# Shaping a minibinder for a DUF1330 domain-containing protein

The starting design is a 66-residue minibinder that lays two helices against its target, a DUF1330 domain-containing protein.

Target sequence: MSAYLIVDLDIHDMKSIEDYRSKALPLVAKAGGKLIAIDESPLELEGWIATNMLIIEFPDKDAIRQLFASPEYAPLAAQRQAAAASRIIAINGV

Starting binder: QEYTYEDLKLQYRYSQRRLRILSRKLEEHRNSPLYPAIERRYLKVRYRAAVARAQMAVALARRRAQ

Here is the predicted structure of the unmutated complex.
């Protein structure tokens, strides 16, 4: 059962985010992640405002946990957090 | 952190694109309960654009002093 990482980034340092993305992409791919949605202008229907939305599909939540817990990702997470206000969750697919 | 003029211009252009998007959303949501939240975000990004523009001016001045 696939899992989906849902990412909303309010970016205040675009250069650092571009650098982060170039370094994080190989780790995401190694964890089995596949970008399936990106939207910088989500449609506001009810209840919340998002900024830059990404959805990344993974084999399961364990793949996401392992990525986020890995020593290789930790400094990249710090870089992302310094460059953007980040709201990130993971959910199961059907 | 030391950013070049080109790096700061990237931030400025990104902020300007965000402002165009948010301006359209403010118009679309003129009578929505979401309007105040969208407006707060617009003002935040407008501030970021102003900061980036000021930083570009400083970076350009430093380049000319070299």
């Amino acid at each position: 059962m696939s899992a989906y990482l849902i990412v909303d980034l309010d970016i205040h340092d675009m250069k650092s985010i571009e650098d982060y993305r170039s370094k994080a992409l190989p780790l995401v791919a190694k964890a089995g992640g596949k970008l399936i949605a990106i939207d910088e202008s989500p449609l506001e229907l009810e209840g919340w405002i998002a900024t830059n939305m990404l959805i990344i599909e993974f084999p399961d939540k364990d793949a996401i946990r392992q990525l986020f817990a890995s020593p290789e990702y930790a400094p990249l997470a710090a870089q992302r957090q310094a460059a953007a206000a980040s709201r990130i969750i993971a959910i199961n697919g059907v | 952190q030391e950013y070049t003029y080109e790096d700061l211009k990237l931030q400025y252009r990104y902020s300007q694109r965000r402002l165009r998007i948010l301006s359209r959303k403010l118009e679309e949501h003129r009578n929505s309960p979401l309007y105040p939240a969208i407006e707060r975000r617009y003002l935040k990004v407008r501030y970021r654009a102003a900061v980036a523009r000021a930083q570009m001016a400083v970076a350009l001045a430093r380049r000319r002093a070299q």

The binder's first helix runs from target M14 and K15 to the loop carrying target E40 and E44. Its second helix meets target I49 and T51 and brings positive charges to target D10. All structures and outcomes here are model predictions, not experimental results.

Replacements are always in the binder, and each design is compared with the template, the best design so far.

## K25S and H29G

How would K25S with H29G change engagement with the target?

Result: Predicted engagement weakens greatly. In the first helix, binder K25 hydrogen-bonds to target S41 and the P42 backbone and pairs with E44, which binder H29 grazes. The variant cannot be placed reliably. Losing lysine's reach and charge is a plausible cause, though glycine may also loosen the helix.

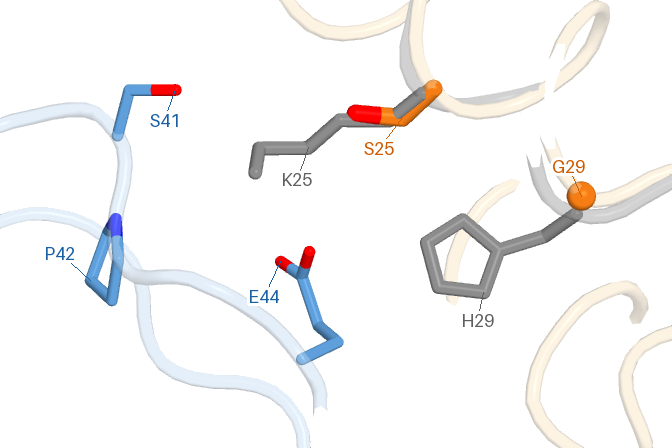
K25S and H29G overlaid on the template's pose near target S41, P42 and E44, with old side chains gray, new ones orange and target residues blue. In every panel, a dashed line is a polar contact in that particular model; the discussion ignores those that don't recur across predictions.

## R48F

Is binding enhanced by R48F?

Result: No, predicted binding is diminished. Binder R48, in the second helix, forms a salt bridge with target D10, hydrogen-bonds to the I11 backbone and rests against H12. Phenylalanine can make neither polar interaction, which may explain why no dependable pose emerges.

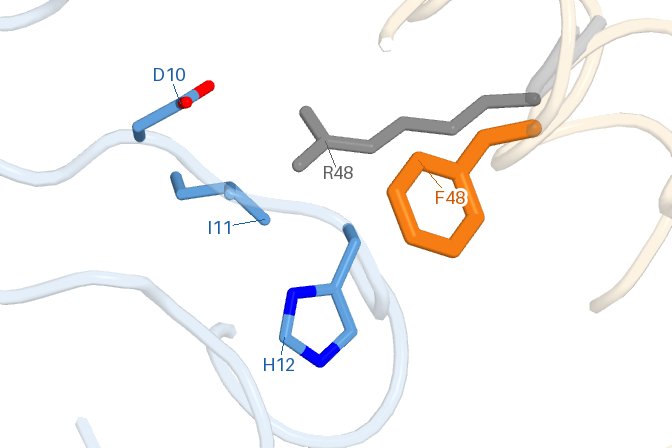
R48F beside target D10, I11 and H12.

## Y12I

What does Y12I do to affinity?

Result: It reduces predicted affinity, and the pose becomes uncertain. Binder Y12, in the first helix, has no lasting contact with the target, so the contacts do not explain this.

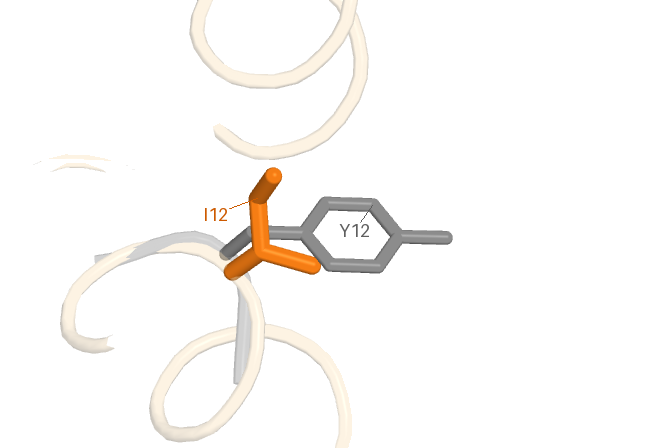
Y12I, with no target residue near enough to draw.

## L10I and S15H

How would L10I with S15H change engagement?

Result: Predicted engagement strengthens, and this becomes the template. In the first helix, binder L10 lies against target M14, K15 and E18, whereas isoleucine only brushes E18. Histidine replaces an unengaged serine, resting on target H12 and hydrogen-bonding to its backbone. Binder Q11 also gains hydrogen bonds to target D13 and the K15 backbone. These additions may explain the gain, but neither replacement is tested alone.

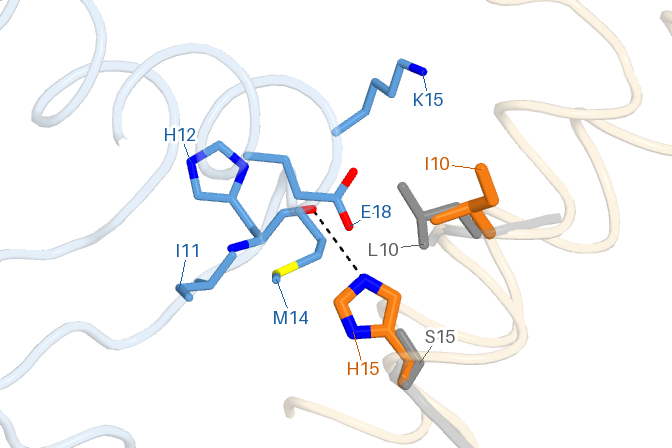
L10I and S15H near target I11, H12, M14, K15 and E18.

## Y14F

Is binding enhanced by Y14F?

Result: No, modelled binding is diminished. Either ring at this first-helix position covers target I11 and M14, but phenylalanine lacks the hydroxyl that bonds to target N52. Binder H15 also loses its bond to the target H12 backbone, while Y3, Q11 and R41 of the binder gain contacts. The decline may reflect this wider rearrangement.

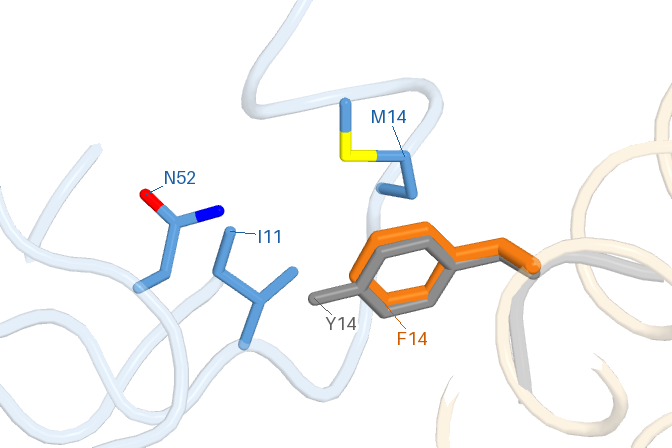
Y14F beside target I11, M14 and N52.

## R41L and R48K

What do R41L and R48K do to affinity?

Result: They sharply reduce predicted affinity, leaving no trustworthy pose. Binder R41, in the second helix, hydrogen-bonds to target T51 but lies near the like-charged target R87. Leucine removes both the repulsion and the bond. Lysine at 48 keeps the charge facing target D10 but offers fewer hydrogen-bond donors. Either change could be responsible.

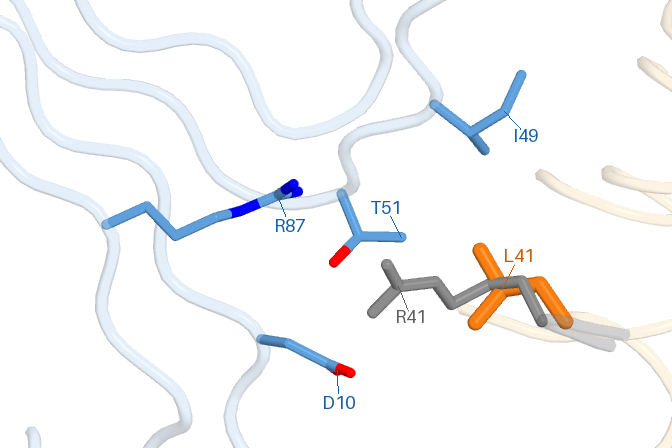
R41L near target D10, I49, T51 and R87.

## D7Q

How would D7Q change engagement?

Result: Computed engagement weakens greatly. Binder D7, early in the first helix, sits against target K15 in a salt bridge. With neutral glutamine the binder finds no convincing placement, suggesting that this charge pair anchors one end of the interface.

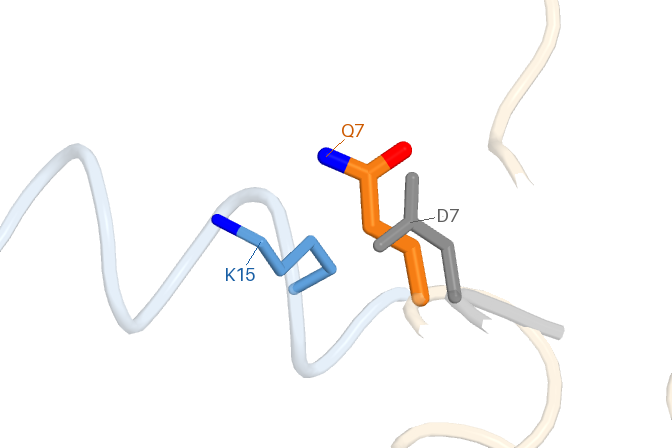
D7Q beside target K15.

## A37V and K44A

Is binding enhanced by A37V with K44A?

Result: No, predicted binding is diminished. In the second helix, valine packs against target I49, which alanine only skims, but K44A removes a salt bridge to target D10. Hydrogen bonds from binder H15 to target H12 and binder R41 to target T51 also disappear. The polar losses probably outweigh the added packing, although valine's own effect is unknown.

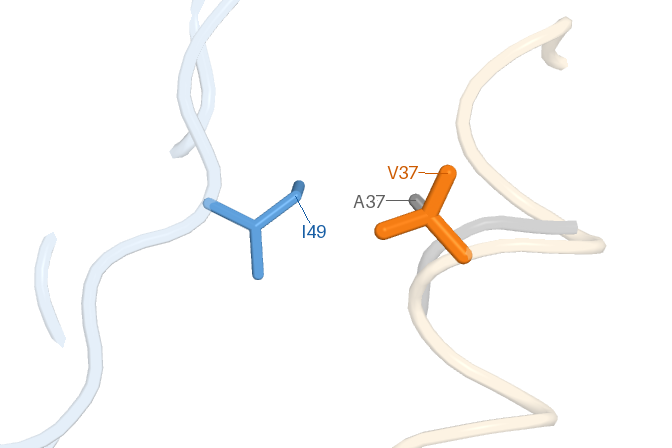
A37V beside target I49.

## R17N

What does R17N do to affinity?

Result: It reduces expected affinity. Binder R17 reaches from the first helix to form a salt bridge with target E40. Short, neutral asparagine hardly meets that glutamate, so length and charge appear useful here.

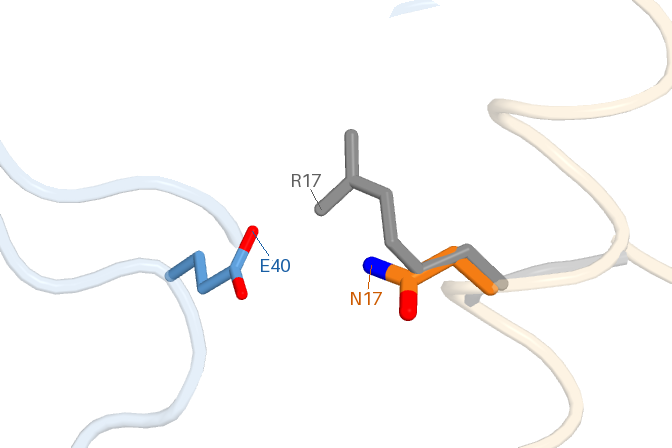
R17N beside target E40.

## Y3T and R41W

How would Y3T with R41W change engagement?

Result: Predicted engagement weakens greatly, and the pose is unresolved. Binder Y3, in the N-terminal loop, hydrogen-bonds to target D13 and lies against D13 and K15. Threonine has much less reach, while tryptophan puts a bulky ring where binder R41 bonds to target T51. Their effects cannot be separated.

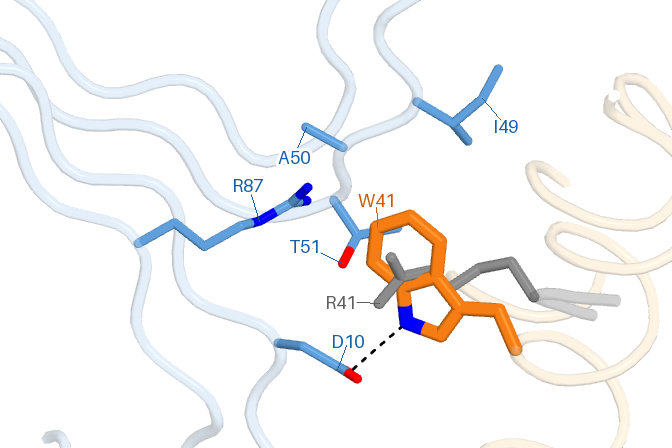
R41W near target D10, I49, A50, T51 and R87.

## R17A and R41L

Is binding enhanced by R17A with R41L?

Result: No, predicted binding is greatly diminished, with no reliable docking. The new nonpolar side chains can supply neither the salt bridge to target E40 nor the hydrogen bond to target T51. Every design so far lacking R41 fares badly, but each also carries another replacement.

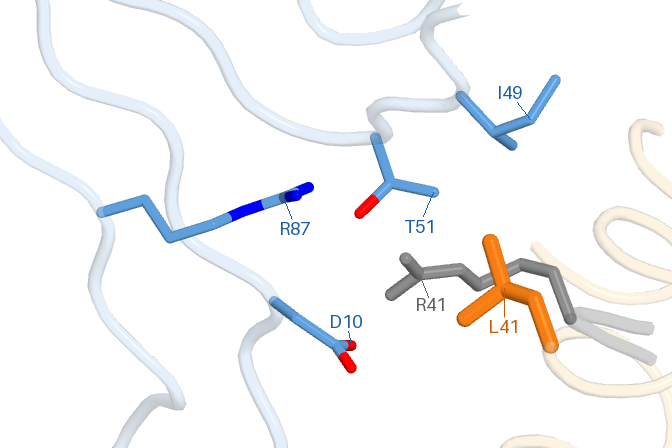
R41L with target D10, I49, T51 and R87.

## R18Q

What does R18Q do to affinity?

Result: It raises predicted affinity, and the template now includes Q18. In the first helix, binder R18 hydrogen-bonds to the target E40 backbone. Glutamine only brushes target E40 and T51, while binder I21 gains packing against target S41. A smaller, neutral residue may let the helix settle more comfortably.

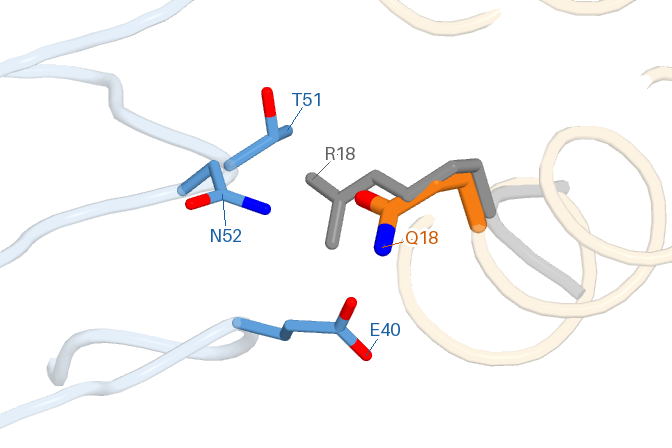
R18Q near target E40, T51 and N52.

## R41K

How would R41K change engagement?

Result: Predicted engagement is essentially unchanged, so the template keeps arginine, which now also forms a salt bridge with target D10. Lysine preserves that bridge and lies against target I49 and T51, shedding both the T51 hydrogen bond and the close approach to target R87. Nearby packing shifts too. Either long, positive side chain seems adequate.

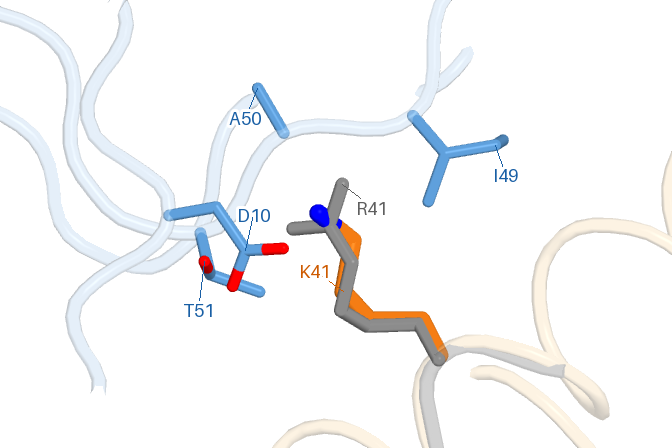
R41K near target D10, I49, A50 and T51.

## Y14I

Is binding enhanced by Y14I?

Result: No, computed binding is greatly diminished, and no clear pose remains. Isoleucine is hydrophobic, but its short, branched shape probably cannot cover target I11 and M14 as the binder's aromatic ring does.

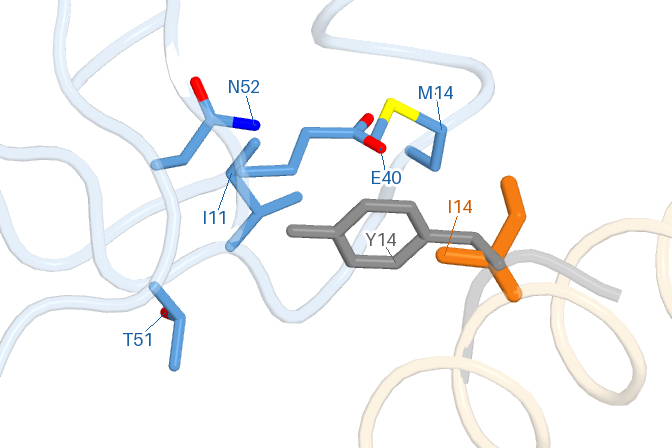
Y14I near target I11, M14, E40, T51 and N52.

## R48N

What does R48N do to affinity?

Result: It sharply reduces predicted affinity. Asparagine still touches target H12 but loses arginine's salt bridge to target D10 and hydrogen bond to the I11 backbone. Small gains at binder Q18 and K44 do not compensate. Together with R48F, this suggests that the site needs a long, charged hydrogen-bond donor.

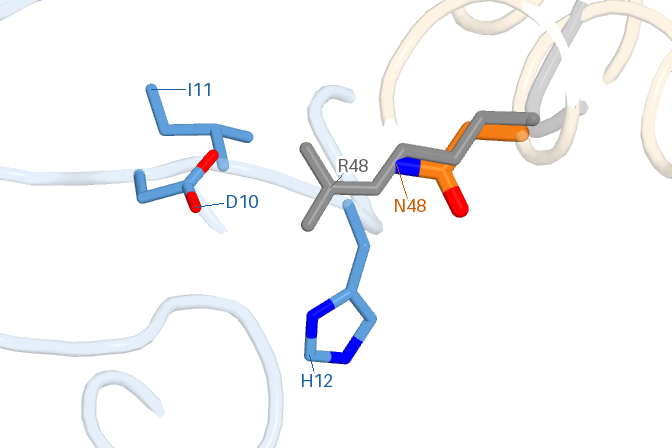
R48N beside target D10, I11 and H12.

## Q11N

How would Q11N change engagement?

Result: Predicted engagement strengthens greatly, and N11 joins the template. Both amides at this first-helix position hydrogen-bond to target D13 and the M14 and K15 backbone. The additions come elsewhere: binder Y14 bonds to target N52, and binder Q18 to the target T51 backbone. Being one carbon shorter, asparagine may seat the helix more snugly.

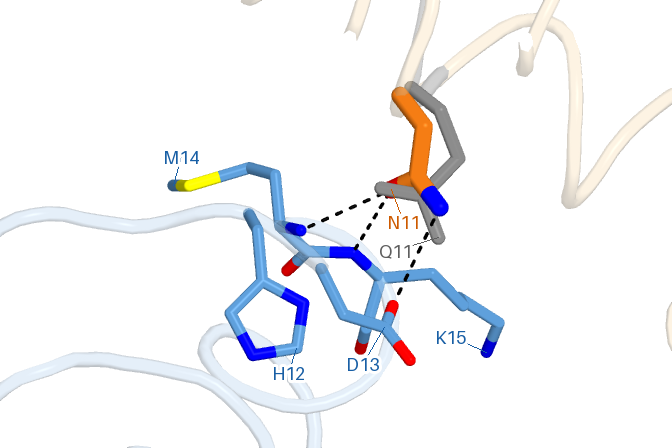
Q11N beside target H12, D13, M14 and K15.

## Y14F and Y47G

Is binding enhanced by Y14F with Y47G?

Result: No, predicted binding is essentially unaltered, and the template stays. Phenylalanine again covers target I11 and M14 without bonding to N52. Neither residue at position 47, in the binder's second helix, holds on to the target. Binder Q18 loses target T51, while binder R17 and I21 gain packing on target E40. Since Y14F alone sets back an earlier template, the hydroxyl's value seems to depend on context.

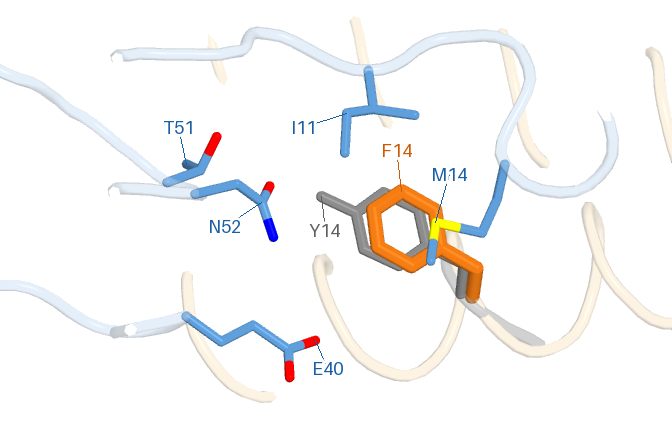
Y14F near target I11, M14, E40, T51 and N52.

## What this target wants from a binder

The best design carries L10I, Q11N, S15H and R18Q. It is predicted to bind far better than the start, with a confidently modelled interface.

Final binder: QEYTYEDLKINYRYHQRQLRILSRKLEEHRNSPLYPAIERRYLKVRYRAAVARAQMAVALARRRAQ

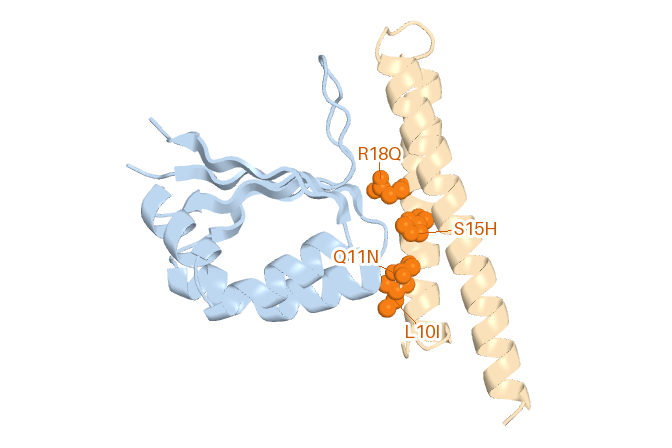
The final complex, with the target pale blue, the binder pale orange and side chains that differ from the start as orange spheres.

The predictions favor matched charges: binder D7 against target K15, binder R17 against target E40, and binder R48 against target D10. Binder position 41 accepts arginine or lysine near target D10 and T51. Binder K25 facing target E44, K44 facing D10, and Y3 facing D13 also look worth keeping, though each is changed only in a pair.

Along the binder's first helix, the predictions favor asparagine at 11 for target D13 and the adjoining backbone, an aromatic ring at 14 over target I11 and M14, and glutamine at 18 near target E40 and T51. Isoleucine at 10 and histidine at 15, the latter meeting target H12, are supported only together. Hydrophobic binder residues L34, A37 and I38 cover target I49.

The modelled results argue against neutralizing the salt bridges, trading the ring at 14 for a branched side chain, or assuming that a residue without target contacts, such as binder Y12, is free to change.